# Design review: a nanobody against an MltR family regulator

The target was a DNA-binding MltR family transcriptional regulator from Enterobacterales.

Target sequence: MTVFTEDQVLEMLSGQTNLNDFLHAANAILLSGIKQFLPHLFINNDEDIREFAVKPLLAKSGPLDSIDVSLRLIYALGKIKKPVYADILLFSQLDEHLKAGAEIVEFHEETAYEFIQNLSCVTDNTLMFQSVEKMKFAGFETFSKARYGNLVRTALSLAVTDLLKELTYECDADH

Starting nanobody (VHH), numbered sequentially along the chain: DVQLVESGGGLVQPGGSLRLSCAASESISSLYAMAWYRQGPGEQRELVAVIRAHGSPYYADSVKGRFTISRDNAKNMVYLLMSNLRPEDTAVYYCNRSASNPWGQGTQVTVSS

Predicted starting complex, target first:
């Protein structure tokens, strides 16, 4: 069972001290949500289809063990809307970009702010986004960087929880 | 470094329209949103609108329904179409990627009766 509650996601992400580690954790959480969603796209009442087609597609190192490929499939089938698709893809792309680099990026740095602006799920959270904007334009002192960084991490953590809600398949739910 | 040059400002009457342009010196990657900011006399800079890399817009409440942001990645251009302008829209308007230095010179918009 890999369904994460909102509290579990926030706890897992609150311990991340830089953007690099945060994105790695966030993308693992999002991939888990995708992998929980994917089986519901297939015919599951035929044992041969499950065993010889579905299981190999979903296996570790299989063709759907990738955010990029799986997300495109989910989007092409009309199961998520464009803003959700775009946001999850951006999480994956920035994670890959930072893995290729050598530098540790802190939450208060320019890259994190640029990322937030590009995320619909953050900018649609009007009060949170306005708080980030106000603190960014106020400028930095030593504690201001730390407080701003914590606010950025919080905004991104809430974004991950919102994106996971969009990957919930209602047929499974007791809600 | 990407250089951003704002243009299209001017003096207009209330209710009028203007189209601001932002020219980027090089291609803007798919990892970046682009945004318009403004700074009125004696005020702090504020976000006006964002155009995300994937084309969806965001608008501050004060301009929603009146302003339209767009981008043309082939031309390295970002636009802000301002309609139904009000005196409180008077400001220097800036185009920026990250709400940080370096800022361009901006383009002045003045709305006066």
């Amino acid at each position: 069972m890999t369904v994460f509650t909102e509290d579990q996601v926030l706890e897992m992400l609150s311990g991340q001290t830089n953007l690099n580690d945060f994105l790695h954790a966030a993308n693992a959480i999002l991939l888990s949500g995708i992998k929980q969603f994917l089986p519901h796209l297939f015919i599951n009442n035929d044992e041969d289809i499950r065993e010889f087609a579905v299981k190999p597609l979903l296996a570790k190192s299989g063709p759907l063990d990738s955010i990029d490929v799986s997300l495109r499939l989910i989007y092409a089938l009309g199961k998520i809307k464009k803003p959700v698709y775009a946001d999850i893809l951006l999480f994956s792309q920035l994670d890959e970009h930072l893995k290729a680099g050598a530098e540790i990026v802190e939450f208060h740095e320019e890259t994190a702010y640029e990322f937030i602006q590009n995320l619909s799920c953050v900018t649609d959270n009007t009060l949170m986004f306005q708080s980030v904007e106000k603190m960014k334009f106020a400028g930095f002192e030593t504690f201001s960087k730390a407080r701003y960084g914590n606010l950025v991490r919080t905004a991104l953590s809430l974004a991950v929880t919102d994106l996971l809600k969009e990957l919930t398949y209602e047929c499974d739910a007791d809600h | 470094d990407v250089q951003l040059v704002e243009s299209g400002g001017g003096l207009v009457q209330p209710g009028g329209s203007l189209r601001l342009s932002c020219a980027a010196s090089e291609s803007i990657s798919s990892l970046y949103a682009m945004a318009w900011y403004r700074q009125g006399p004696g005020e702090q800079r504020e976000l006006v609108a964002v155009i995300r890399a994937h084309g969806s817009p965001y608008y501050a409440d004060s301009v929603k329904g009146r302003f339209t942001i767009s981008r043309d990645n082939a031309k390295n251009m970002v636009y802000l179409l301002m309609s139904n302008l009000r005196p409180e829209d008077t400001a220097v308007y800036y185009c920026n990627r990250s709400a940080s230095n370096p800022w361009g010179q901006g383009t002045q918009v003045t709305v006066s009766s």

Every structure and binding outcome described here was computed, and none was measured in an experiment.

## Step 1: R97→Y

In the binder's CDR3, R97, which had no consistent contact with the target, became tyrosine. The calculation strongly disfavored the edit, and the starting design remained the current lead. The variant could not be placed reliably on the target, and the contacts did not explain the loss.

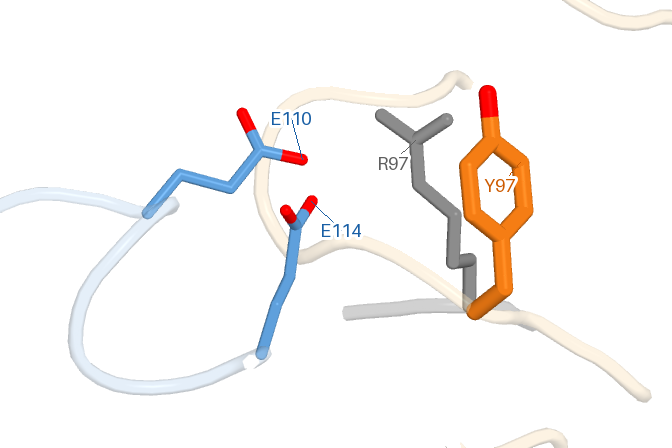
R97→Y overlaid on the earlier pose, with the old side chain gray, the new one orange, and target residues E110 and E114 blue. Here and below, any dashes link polar atoms that lie close in one sampled model; the discussion ignores those that don't recur across predictions.

## Step 2: R52→S

Serine replaced the binder's R52, a CDR2 residue that lay against target T123 and hydrogen-bonded to it. This was predicted to weaken binding greatly and was dropped. No dependable binding mode emerged. Serine was probably too short to reach T123.

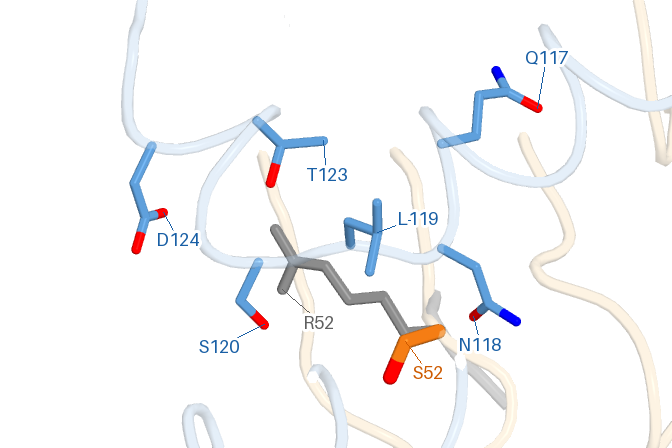
R52→S overlaid on the earlier pose, beside target Q117, N118, S120 and T123.

## Step 3: S100→G

The binder's S100, in CDR3 and without a stable target partner, became glycine. The edit was disfavored and set aside. Its placement was uncertain, and no lost contact accounted for the result, although glycine may have made the loop too flexible here.

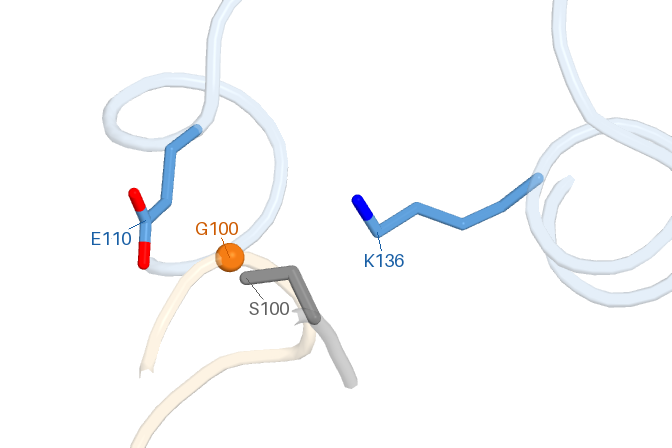
S100→G superimposed on the earlier pose, near target E110 and K136.

## Step 4: Y58→N

Asparagine took the place of the binder's Y58, whose ring in CDR2 rested against target F129. Predicted binding weakened, so tyrosine stayed. The model gave no trustworthy pose, but a small polar amide was likely a poor substitute for an aromatic ring beside phenylalanine.

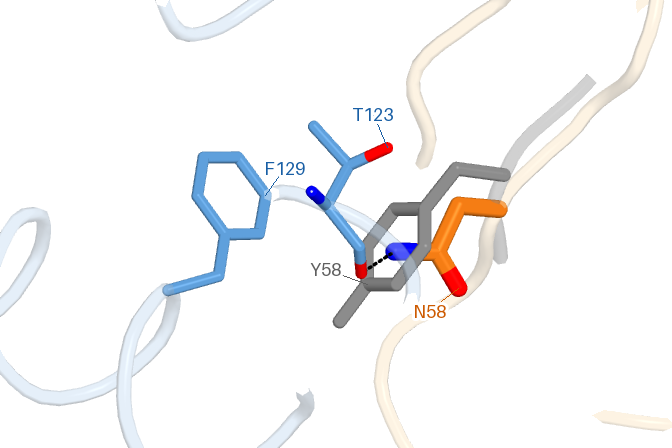
Y58→N with target T123 and F129.

## Step 5: R52→K

The binder's R52, the hydrogen-bond partner of target T123, was changed to lysine. The calculation strongly favored this variant, which became the current lead.

K52 kept the bond to T123 and also packed against target N118, L119 and S120. Elsewhere, binder D61 gained a hydrogen bond to target Q130, while binder S100 met target E110 and hydrogen-bonded to E114. Lysine's slimmer tip may have preserved the necessary reach while letting the whole nanobody settle more closely.

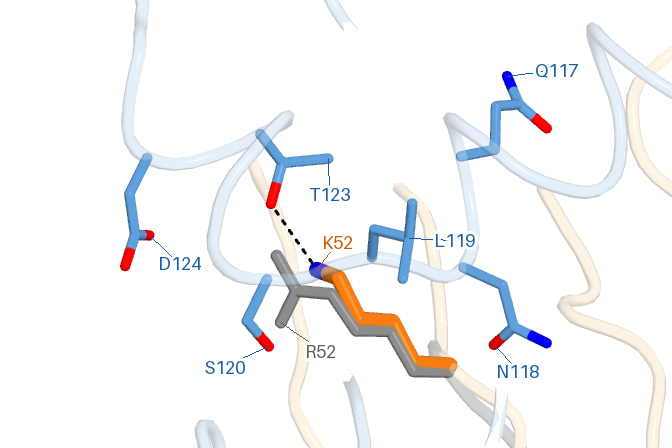
R52→K among target Q117, N118, L119, S120, T123 and D124.

## Step 6: Y32→L and S100→H

Leucine replaced the binder's Y32, which grazed target E114 and N118 from CDR1, and histidine replaced S100, which packed against and hydrogen-bonded to E114. The pair was predicted to weaken binding, and neither edit was kept.

L32 only brushed N118, H100 found no lasting contact, and a backbone hydrogen bond between binder H54 and target K82 disappeared. The lost bonds plausibly mattered, but the effects of the two edits could not be separated.

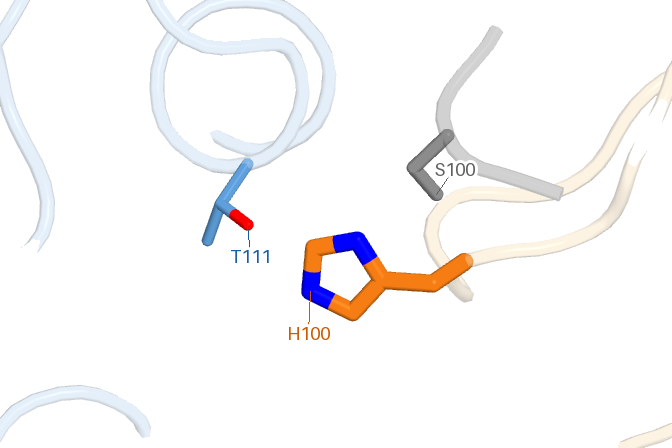
S100→H near target T111, with the old binder overlaid on the new pose.

## Step 7: L31→Y

In the binder's CDR1, L31 made a backbone hydrogen bond to target N118 and was exchanged for tyrosine. Predicted binding was essentially unchanged, and the current lead kept leucine. Y31 preserved the bond and added packing against target Q93, a contact that apparently brought little net benefit.

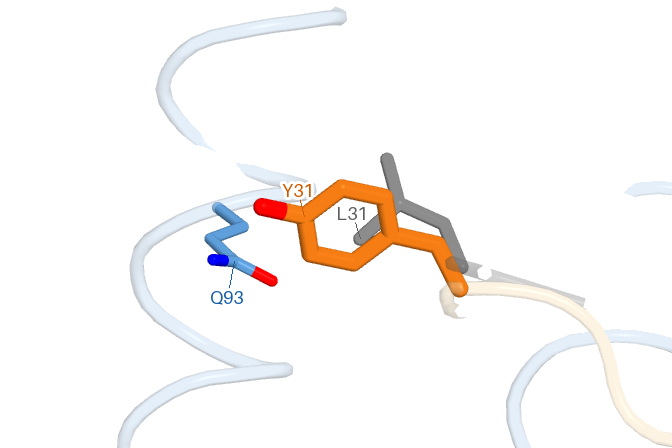
L31→Y beside target Q93.

## Step 8: A33→P

Proline was substituted for the binder's A33, which sat against target N118 from CDR1. The edit was favored and joined the current lead.

P33 contacted both E114 and N118, a helical turn apart on the target. Binder R45 gained packing with target F137, and binder K52 a hydrogen bond to the backbone of target Q117, although binder S100 lost its bond and packing with E114. The compact ring probably filled a little more space while stiffening CDR1.

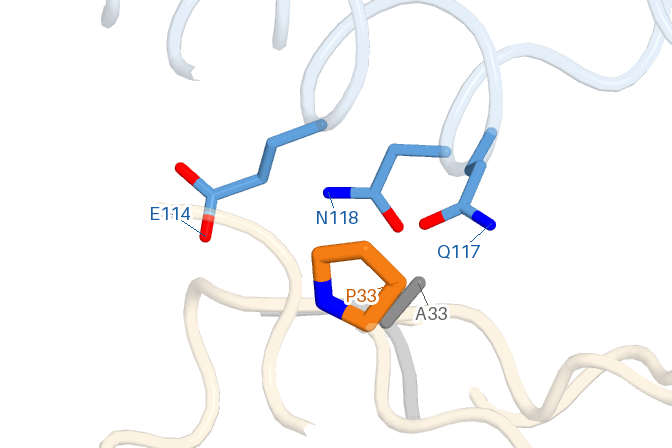
A33→P with target E114, Q117 and N118.

## Step 9: S98→G

The binder's S98, packed against target Y113 and E114 from CDR3, was trimmed to glycine. This was predicted to strengthen binding and was carried forward.

G98 only skimmed target Y113, E114 and Q117, but binder P33 now reached Q117 and binder K52 packed against L119. The R45 contact with target F137 and the K52 bond to Q117 were lost. Removing the side chain may have eased crowding against the helix or allowed a more suitable loop shape.

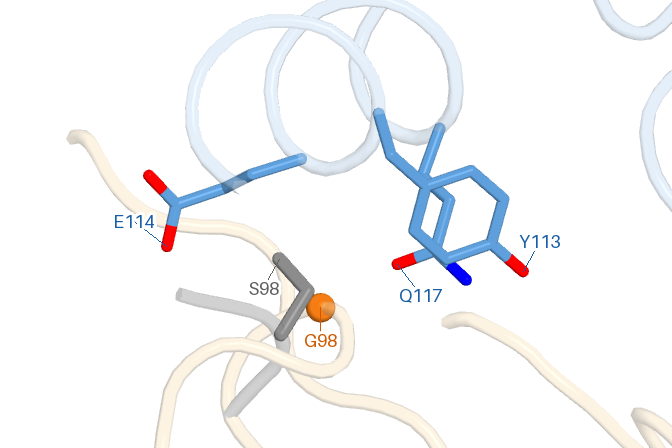
S98→G facing target Y113, E114 and Q117.

## Step 10: P33→L

Leucine replaced the binder's P33, then in contact with target E114, Q117 and N118. Predicted binding weakened sharply, and proline was retained. The variant had no well-defined position on the target. A site that accepted alanine and proline was probably too tight for leucine.

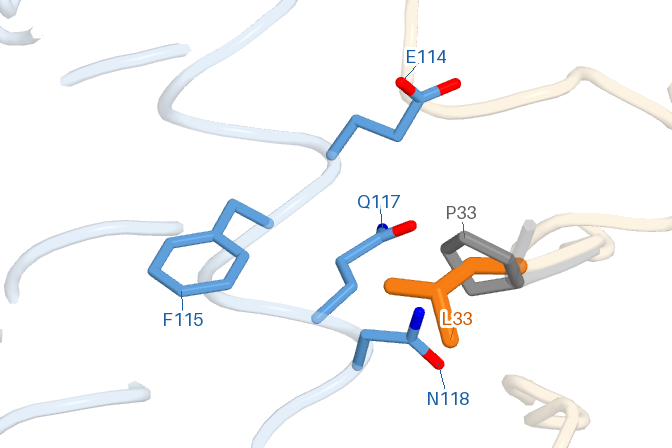
P33→L overlaid on the earlier pose, with target E114, F115, Q117 and N118.

## Step 11: A53→D

In the binder's CDR2, A53, which formed a backbone hydrogen bond with target N118, became aspartate. The edit was heavily disfavored and discarded. With no reliable complex to inspect, one possible explanation was that a larger, charged group fitted poorly so close to the target.

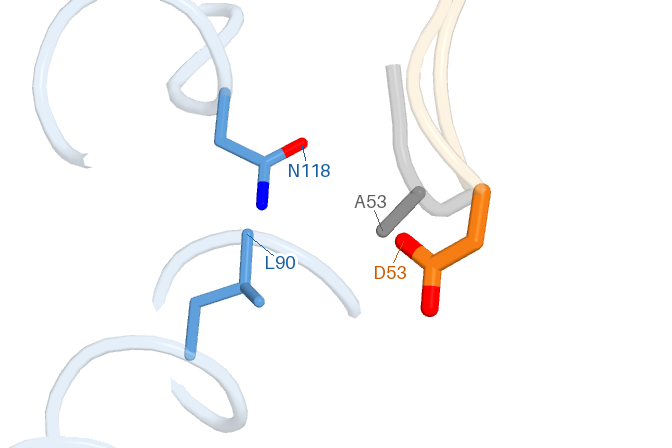
A53→D superimposed on the earlier pose, near target L90 and N118.

## Step 12: K52→R and S100→E

The binder's K52, which lay along target N118, L119 and S120 and hydrogen-bonded to T123, reverted to arginine. Binder S100, in light contact with target E110 and E114, became glutamate. Together they were predicted to weaken binding greatly, and the current lead stood.

No convincing pose was found. Arginine had already fared worse than lysine, and glutamate may have been repelled by the target's nearby glutamates, so either edit could have contributed.

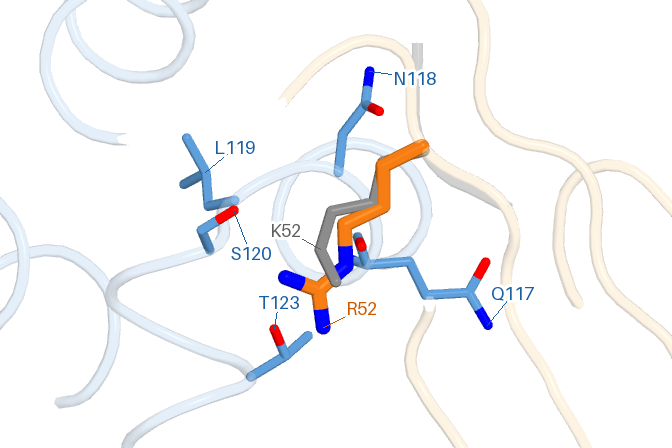
K52→R overlaid on the earlier pose, among target Q117, N118, L119, S120 and T123.

## Step 13: L31→S and A53→K

Serine and lysine replaced the binder's L31 and A53, respectively, both of which made backbone hydrogen bonds to target N118. The calculation strongly disfavored the combination, and it was dropped. The binding geometry was left unresolved. Lysine, like aspartate, may have brought too much bulk or charge to position 53, though L31→S could not be excluded as a cause.

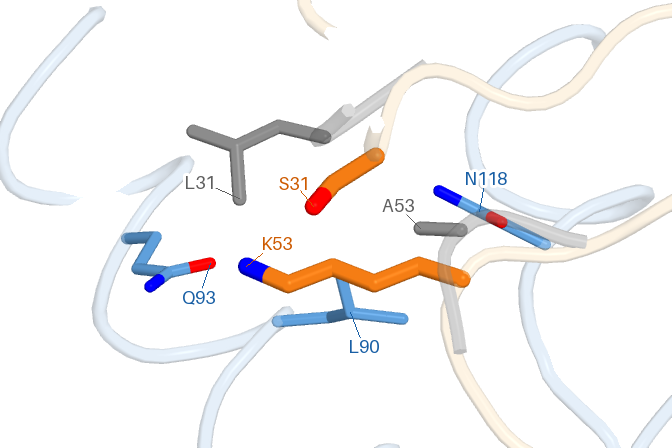
L31→S and A53→K laid onto the earlier pose, with target L90, Q93 and N118.

## Step 14: Y32→L

The binder's Y32, by now packed against target E114, was changed to leucine on its own. Binding was predicted to weaken substantially, so tyrosine remained.

L32 made only glancing contact with E114 and N118. Binder K52 lost its packing against target L119 and S120, and new hydrogen bonds from K52 to S120 and from binder Y37 to target Y113 did not compensate. The aromatic ring may have supported CDR1 and the seating of the neighboring loop.

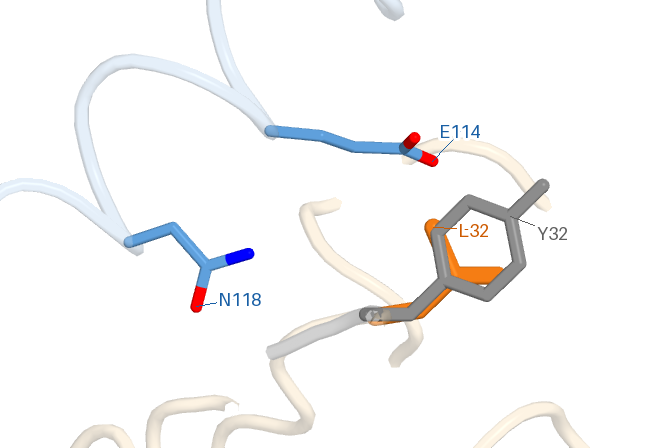
Y32→L beside target E114 and N118.

## Step 15: L31→Q and A53→S

The binder's L31 and A53, each with a backbone hydrogen bond to target N118, became glutamine and serine. The calculation favored the pair, and both entered the current lead.

S53 kept the backbone bond and added a side-chain bond to N118, which Q31 now scarcely touched. Binder K52 regained its bond to the backbone of target Q117, and binder A99 met target F137. Binder Y32, P33 and K52 lost packing with target E114, Q117 and L119, respectively. A small hydroxyl plausibly suited the N118 amide, but neither edit was tested alone.

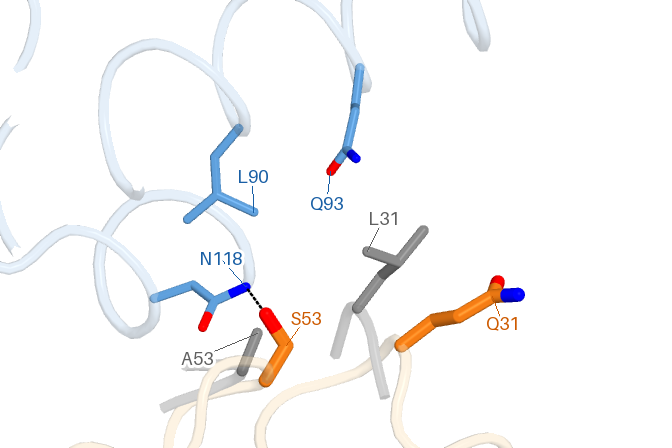
L31→Q and A53→S with target L90, Q93 and N118.

## Step 16: G98→L

Leucine was introduced at the binder's G98, which lightly touched target E110, Y113, E114 and Q117. This was predicted to weaken binding severely and was not adopted. The variant could not be positioned with confidence. Since glycine had also outperformed serine, limited room beside the helix was a likely explanation.

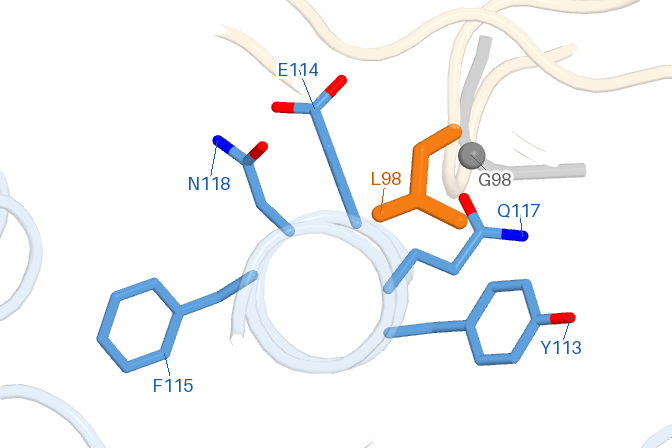
G98→L overlaid on the earlier pose, facing target Y113, E114, F115, Q117 and N118.

## The resulting design

The best design came from step 15 and carried L31→Q, A33→P, R52→K, A53→S and S98→G. It was strongly favored over the starting nanobody, and its interface was modelled with confidence.

Final sequence: DVQLVESGGGLVQPGGSLRLSCAASESISSQYPMAWYRQGPGEQRELVAVIKSHGSPYYADSVKGRFTISRDNAKNMVYLLMSNLRPEDTAVYYCNRGASNPWGQGTQVTVSS

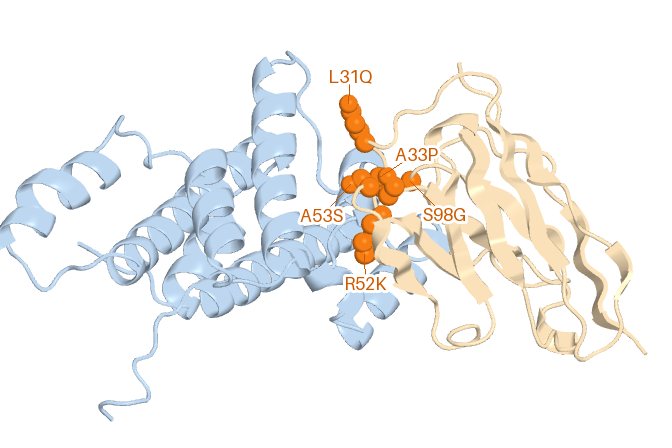
The final complex, with the target pale blue, the binder pale orange, and side chains that differ from the start as orange spheres.

## What this target wants from a binder

The predictions favored a close fit along the target's largely helical stretch from E110 to T123. At binder position 52, lysine was much preferred to arginine, and arginine to serine, suggesting a need for a long, slender side chain that reaches T123. Compact residues were favored nearby: proline at 33 against target E114 and N118, glycine at 98, and alanine or serine at 53 beside N118, with serine tested only alongside Q31.

The modelled interface also covered the target's aromatic residues, with binder Y58 and framework L47 against F129, framework Y37 against F137, and A99 against Y113 and F137. Hydrogen bonds joined binder Y37 to target Q117, D61 to Q130 and S100 to E110. Binder R97 formed a salt bridge with target E114, despite lacking a steady contact at the start. The framework positions were never edited, so their preferences remained untested.

The calculations favored keeping tyrosine at binder positions 32 and 58, arginine at 97 and serine at 100, while position 31 tolerated some variety. They argued against shortening 52 to serine, placing leucine's bulk at 33 or 98, and putting a larger, charged side chain at 53.